Designing a minibinder against a PadR family regulator

The target was a bacterial PadR family transcriptional regulator.

Target sequence: MSNKNTDFNEAEVIEQQAKKFQKELNSGTVALMLLSVISQSKSPMYGYEIAKSLQLGNDHKQGAIYPVLRNLNSKGLLNCEVQLSESGPPRKYFSISPLGIKVLKQWESTWRAAQAQVNNILGLSEHNE

Starting binder sequence: SDEEEESLRLYARMRRDLLAYMEEHGIPEEYAEDLFEMLVDFIYPLADKKGITANELVNRLYSDEELLEEFGEYIEEAVAALEAQ

Computed backbone of the complex, before any changes:
């Protein structure tokens, strides 16, 4: 294989960097998205339901959200209830706590500031807030 | 109920078998709780797709080679996802 790069090799680099960037974005925002999805539900949600809600409109595979859910619960941002079943193993259901609601509001504020900063640097003037 | 107690016994057996699998395959013990809960979440929609209860699905695991393969593939994906954290 020669070092005469083709558009094919350039396309591979672009795809790899796009996947890496997406992974970094997901890692930095998953807790925010999980709290938001759970807070909008009228009832407690189990992991599959939460993961499915994060994938609305896409065929993206579910990431490992359980470590994040467990961490949010350990910090008191989520309540966790184990529900027994007659037809399957017990499932853990999550709901947002009063502290979680307050933290989510602060995280939303932080997100809006970060979004405005990034958009300003990128030259997206219609989003300068 | 008697059905809930049977579910709990099956749950305990699944957990024990997962721990043995993890030890055999060198999977870090610290992943056990998360990996098991990910398996529980995997089981319900899979059972629903197959038109059976989650308990029936898990009971078939012990004698259904194709189902064992599906679980193994999921476990590999789940471990990879945990390691990417």
């Amino acid at each position: 294989m020669s070092n005469k790069n083709t558009d094919f090799n350039e396309a591979e680099v672009i795809e790899q960097q796009a996947k890496k960037f997406q992974k970094e974005l997901n890692s930095g925002t998953v807790a925010l998205m999980l709290l938001s999805v759970i807070s909008q539900s009228k009832s407690p949600m189990y992991g599959y339901e939460i993961a499915k809600s994060l994938q609305l409109g896409n065929d993206h595979k579910q990431g490992a959200i359980y470590p994040v859910l467990r961490n949010l619960n350990s910090k008191g941002l989520l309540n966790c209830e184990v529900q027994l079943s007659e037809s399957g193993p017990p499932r853990k259901y999550f709901s947002i706590s009063p502290l979680g609601i307050k933290v989510l509001k602060q995280w939303e504020s932080t997100w809006r500031a970060a979004q405005a900063q990034v958009n300003n640097i990128l030259g997206l003037s219609e989003h300068n807030e | 109920s008697d059905e809930e107690e049977e579910s709990l016994r099956l749950y305990a057996r699944m957990r024990r078998d997962l721990l043995a699998y993890m030890e055999e395959h060198g999977i870090p013990e610290e992943y056990a709780e998360d990996l098991f809960e990910m398996l529980v979440d995997f089981i319900y929609p899979l059972a629903d797709k197959k038109g059976i209860t989650a308990n029936e699905l898990v009971n078939r695991l012990y004698s259904d080679e194709e189902l064992l393969e599906e679980f193994g593939e999921y476990i590999e994906e789940a471990v990879a996802a945990l390691e990417a954290q």

All structures and binding outcomes here came from computed predictions of the interface, not from measurements.

The first candidate, Y44H/A81I, was predicted to diminish binding greatly. In the starting binder, Tyr44 lay against target Gly88, Pro89 and Arg91 and hydrogen-bonded to the Pro89 backbone, while binder Ala81 met target Ala64. The candidate could not be placed reliably on the target, and neither replacement could be blamed alone. The starting design remained the template, the design on which further replacements were made.

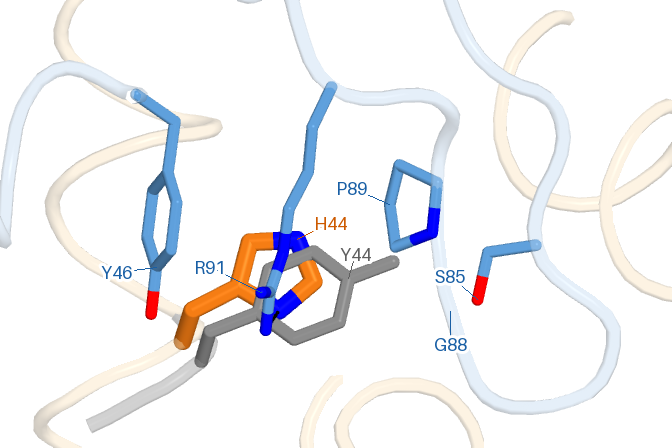
Y44H near target Gly88, Pro89 and Arg91, with the old side chain gray, the new one orange and target residues blue. Only one of the repeated predictions is pictured each time, with dashes for its possible hydrogen bonds; the text goes by what most predictions agree on, which may be fewer bonds.

With E37Q/K49E, predicted binding was essentially unchanged. Binder Gln37 still rested on target Tyr66 and Lys92, although the neutral amide gave up the salt bridge to Lys92. Binder position 49 made no lasting contact with either charge. The template was kept.

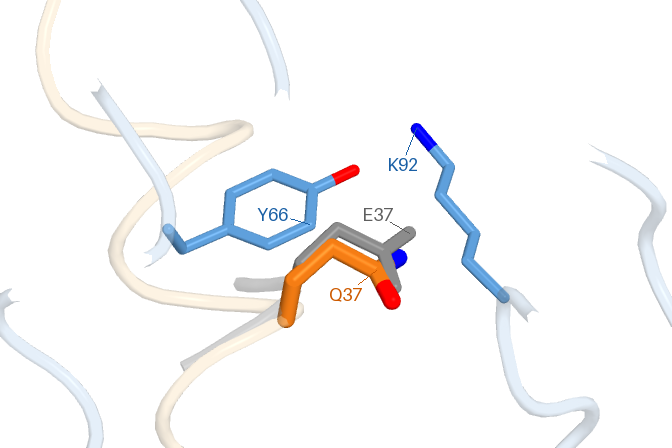
E37Q beside target Tyr66 and Lys92.

L82M was predicted to boost binding and was carried forward. In the binder's fourth helix, Leu82 had touched target Pro67, whereas methionine reached both Pro67 and Gly63. Its longer, unbranched chain probably fitted better where glycine left room on the target helix. Binder Glu37 and Asp41 also gained contacts with target Phe94 and Tyr46, respectively.

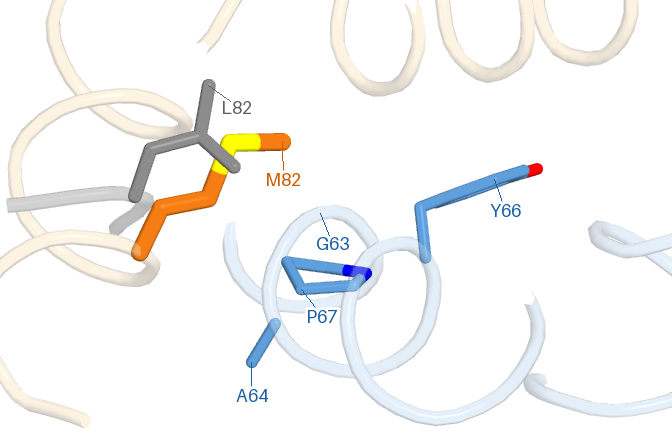
L82M beside target Gly63 and Pro67.

Predicted binding was reduced by E37Q/M82L, so the template kept Met82. The restored leucine touched target Ala64 and Pro67 but missed Gly63, and binder Gln37 lost target Phe94. Binder Asp41 also lost its hydrogen bond to the target Gly47 backbone. Since E37Q had been tolerated earlier, removing methionine was the likelier cause.

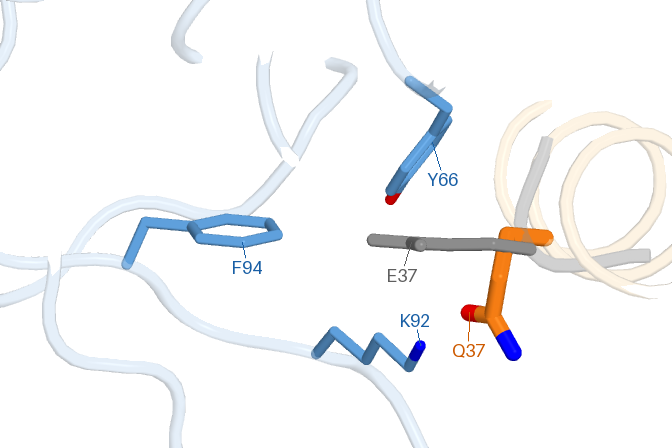
E37Q with target Tyr66, Lys92 and Phe94.

S7A/Y44N sharply reduced predicted binding. Binder Ser7 had hydrogen-bonded to the target backbone at Ser85 and Gly88, which alanine, lacking a hydroxyl, could not do. Binder Asn44 kept target Arg91 but lost the tyrosine's packing and hydrogen bonds at Gly88 and Pro89. Both replacements apparently loosened the hold on the same target loop, and neither was kept.

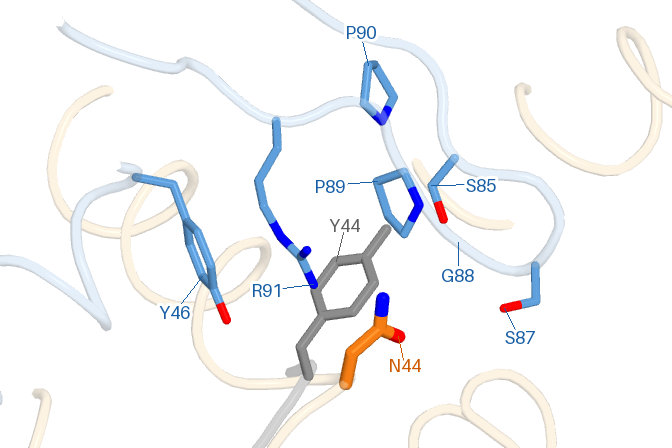
Y44N near target Gly88, Pro89 and Arg91.

The candidate P45K was predicted to diminish binding and was set aside. Both residues at this site in the binder's second helix touched target Tyr48. Nearby, however, binder Asp41 lost target Tyr46 and its bond to Gly47, and binder Glu37 lost target Phe94. Proline may have shaped the helix in a way that positioned these neighbors.

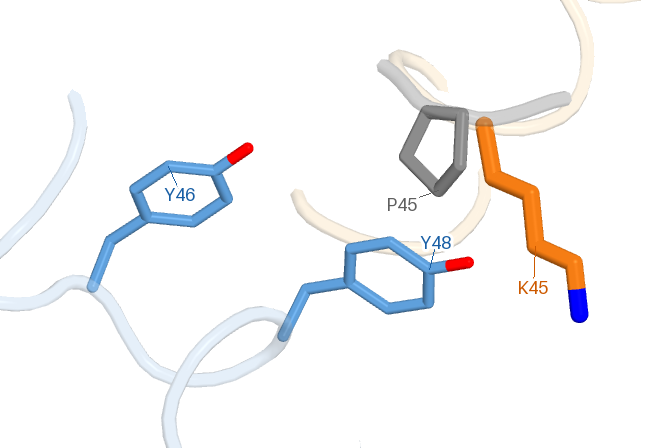
P45K beside target Tyr46 and Tyr48.

For E4I/M82L, predicted binding was greatly reduced. In the template, Glu4 lay against target Glu86 despite their like charges, and Met82 covered target Gly63 and Pro67. The candidate yielded no trustworthy bound arrangement, so there were no new contacts to explain the size of the loss.

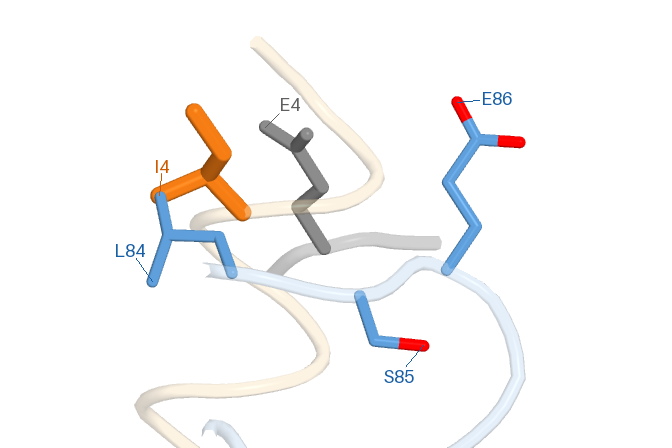
E4I near target Leu84, Ser85 and Glu86, with the candidate overlaid on the template's pose.

E3L/A54P improved predicted binding and became the template. Binder Leu3 kept the contact with target Glu86 while removing a negative charge beside it. In the binder's third helix, Pro54 lacked the amide hydrogen of alanine and traded a backbone hydrogen bond with target Ser87 for packing against Ser87 and Gly88. Less repulsion, a snugger fit or both could have accounted for the gain.

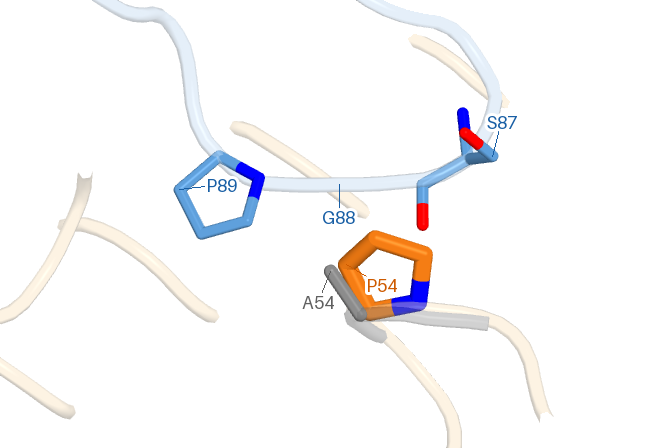
A54P beside target Ser87, Gly88 and Pro89.

E37K/A84E was predicted to diminish binding severely. Binder Glu37 had rested on target Tyr66 and Lys92, while binder Ala84 only grazed target Lys23. Placing a lysine beside Lys92 plausibly caused repulsion, but the modelled complex was too uncertain to show this. The template stood.

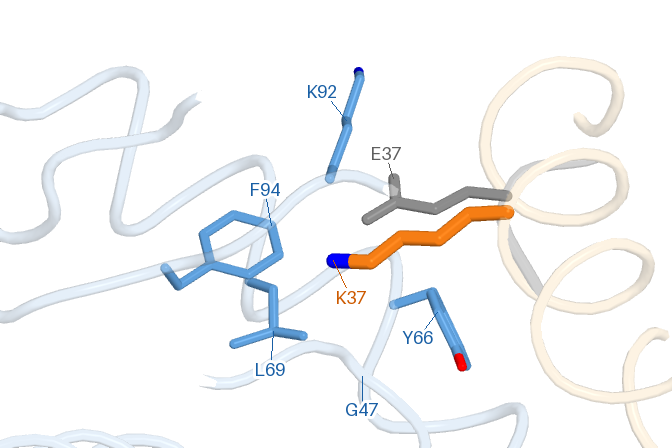
E37K near target Tyr66, Lys92 and Phe94, with the candidate overlaid on the template's pose.

With I43L/A81Y, predicted binding fell steeply. Binder Leu43 made fuller contact with target Pro89, and binder Tyr81 reached target Lys61, where alanine had only brushed His60 and Ala64. Meanwhile, binder Tyr44 lost its bond to target Gly88, and binder Pro54 lost target Ser87. The bulky ring may have shifted the binder, though its effect was not isolated.

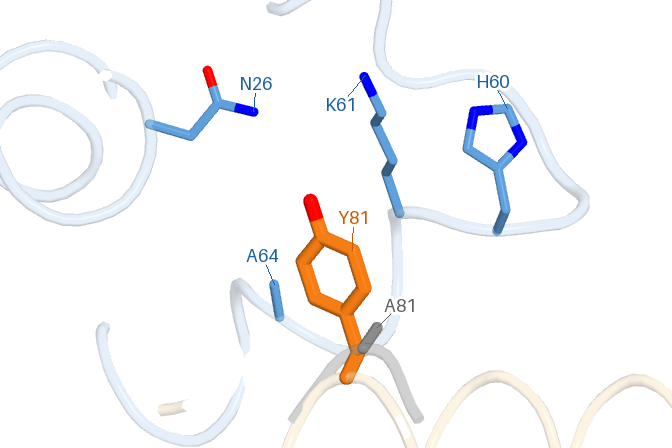
A81Y among target His60, Lys61 and Ala64.

V40I/E83K left predicted binding about the same and was not adopted. The larger binder Ile40 kept target Pro89 and added Arg91, while binder position 83 had no stable contact before or after. An additional contact thus brought no evident benefit.

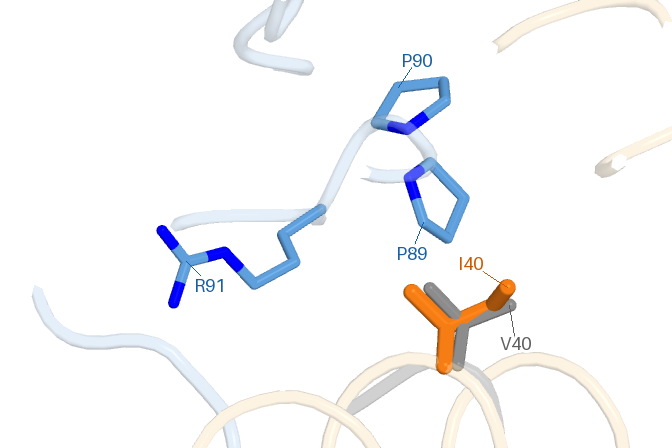
V40I beside target Pro89, Pro90 and Arg91.

Predicted binding was reduced for L8E/D64L. Binder Leu8 had nestled against target Leu84 and Pro90, a nonpolar patch that glutamate no longer engaged, and neighboring binder Ser7 lost its bond to target Ser85. Binder position 64 made no persistent contact either way, which pointed to the loss of Leu8 as the more probable cause.

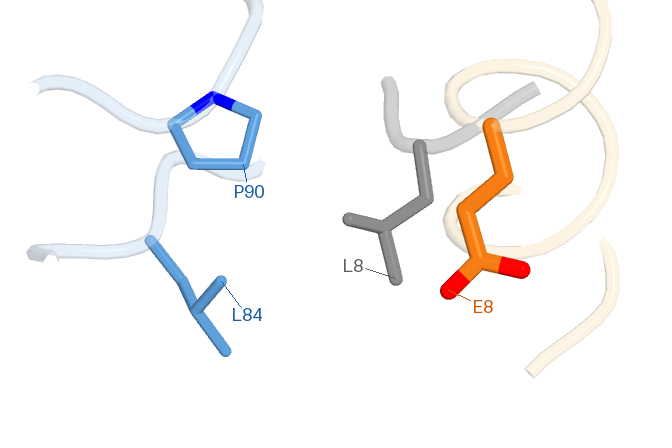
L8E near target Leu84 and Pro90.

The candidate H25N/Y31H made no appreciable difference to predicted binding. Neither binder position engaged the target consistently, before or after. Elsewhere, binder Ser7 gained a bond to the target Glu86 backbone and binder Leu8 lost target Leu84. The template stayed as it was.

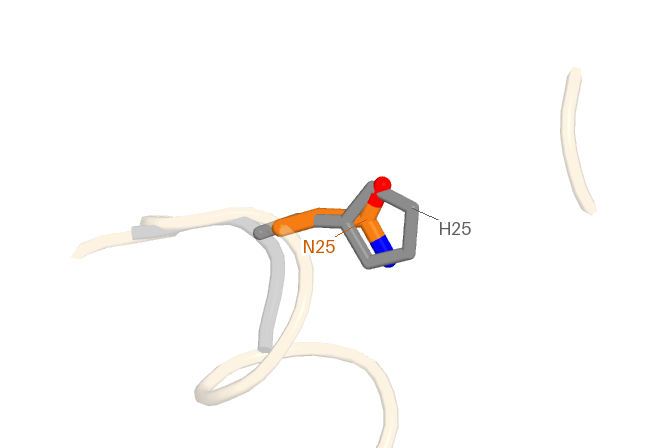
H25N, with no target residue near enough to be drawn.

L3G/E4R was predicted to boost binding, and both replacements entered the template. Binder Gly3 only skimmed target Ser85 and Glu86. Binder Arg4 kept the glutamate's contact with target Leu84 and formed a backbone hydrogen bond with Glu86. Exchanging a negative charge for a positive one near that acidic residue was a plausible benefit, although glycine may also have contributed.

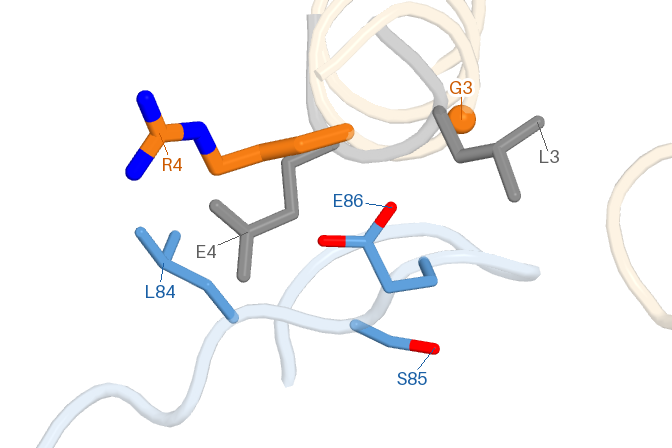
L3G and E4R beside target Leu84, Ser85 and Glu86.

D34F/D41M greatly reduced predicted binding. Binder Phe34 kept target Pro67 but lost Tyr66 and the aspartate's salt bridge with Arg70. Binder Met41 touched target Gly47 and Gln62, but gave up the hydrogen bonds to the Gly47 backbone and Tyr66. Hydrophobic bulk seemed a poor substitute for these polar interactions, and the template kept both aspartates.

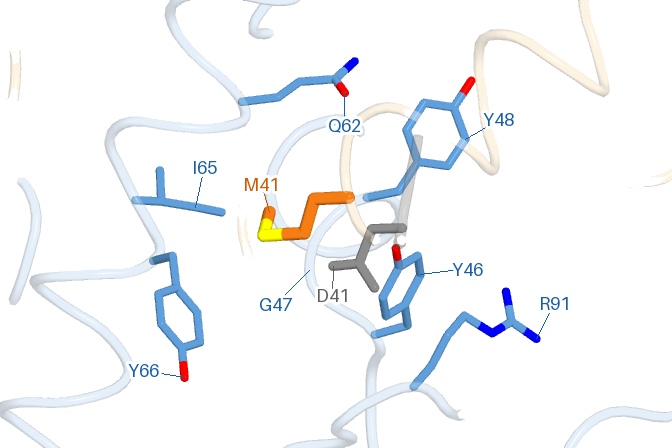
D41M among target Tyr46, Gly47, Gln62 and Tyr66.

For R4T/E37Q, the predicted loss of binding was large. Binder Thr4 retained target Leu84 without the hydrogen bond to Glu86, and binder Gln37 retained target Tyr66 and Lys92 without Phe94. The earlier tolerance of E37Q suggested that Arg4 mattered, but glutamine could have been costlier in this template.

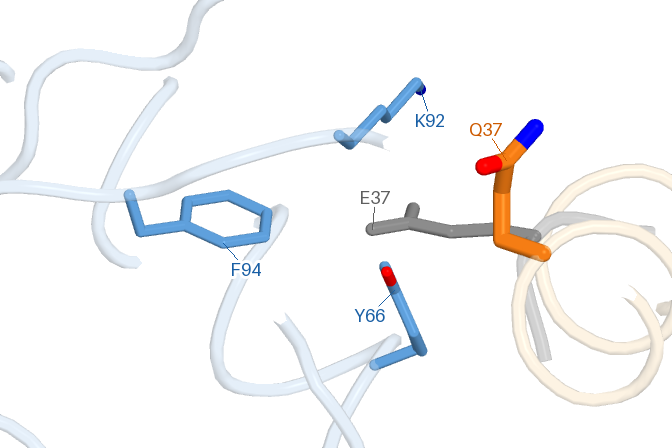
E37Q near target Tyr66, Lys92 and Phe94.

Y11F/E77Q was predicted to diminish binding strongly. The direct contacts did not explain this, since binder Phe11 still lay on target Pro89 and Pro90 and binder Gln77 still hydrogen-bonded to target His60. The losses appeared elsewhere, as binder Glu33, Glu37 and Met82 ceased to pack against target Arg70, Phe94 and Pro67, respectively.

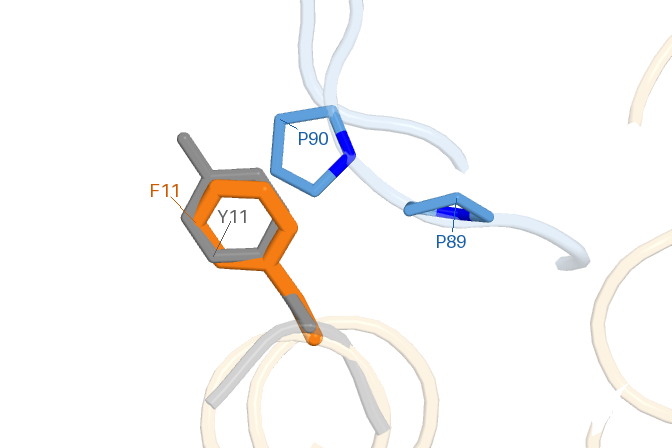
Y11F beside target Pro89 and Pro90.

With S7Q/P54A, predicted binding was reduced. Binder Gln7 lost the serine's bonds to the target backbone at Ser85 and Gly88, perhaps because it was too long, and binder Arg4 and Leu8 also lost contacts. Binder Ala54 recovered its backbone bond with target Ser87 but surrendered the proline's packing. Neither replacement was kept.

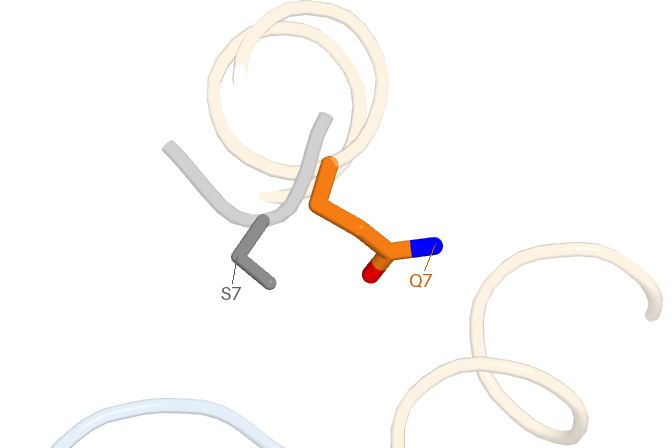
S7Q, with the old binder overlaid on the new pose and no target residue near enough to be drawn.

Y11F/M82R was predicted to diminish binding. Binder Phe11 again preserved the contacts with target Pro89 and Pro90. Binder Arg82 kept target Pro67 but lost Gly63 and brought a positive charge close to target Arg70. Repulsion was a reasonable explanation, though the missing tyrosine hydroxyl could not be excluded.

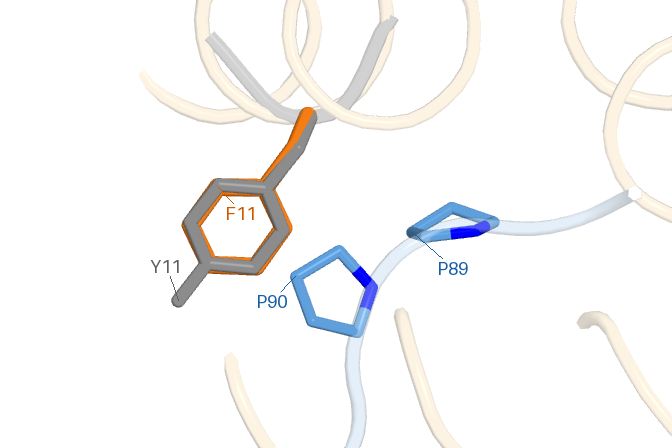
Y11F with target Pro89 and Pro90.

The best design overall carried E3G/E4R/A54P/L82M relative to the start. Its predicted binding was greatly improved, and its interface was modelled with confidence.

Final binder sequence: SDGREESLRLYARMRRDLLAYMEEHGIPEEYAEDLFEMLVDFIYPLADKKGITPNELVNRLYSDEELLEEFGEYIEEAVAAMEAQ

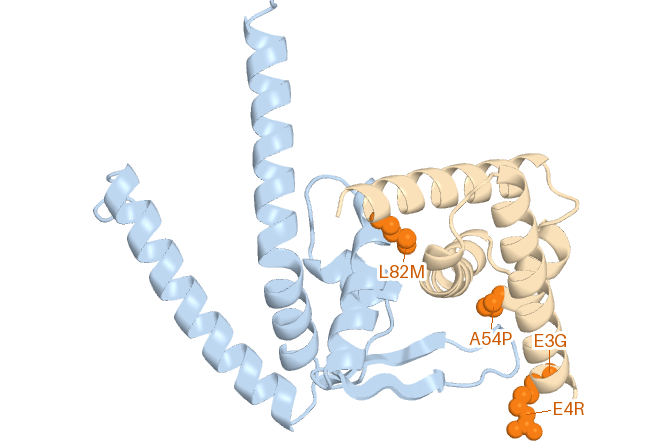
The final complex, with the target pale blue, the binder pale orange and side chains that differ from the start as orange spheres.

The predictions favored a binder that held the target loop from Leu84 to Pro90 closely. On the binder, this meant a small hydrogen-bonding serine at 7, a nonpolar leucine at 8, tyrosines at 11 and 44 against the target prolines, and proline at 54. Near target Glu86, they favored removing the acids at binder positions 3 and 4, with arginine at 4. Most of these preferences were inferred from paired replacements.

Against the target's helices and nearby strands, the predictions favored acidic binder residues at 34, 37 and 41, facing target Arg70, Lys92 and Tyr66. Single replacements supported proline at binder position 45 and a flexible methionine at 82, spanning target Gly63 and Pro67. Binder changes to avoid, on this predicted evidence, were positive charge at 37, 45 or 82, an acid at 8, bulk at 81, smaller side chains at 44, and hydrophobic substitutes for the aspartates at 34 and 41.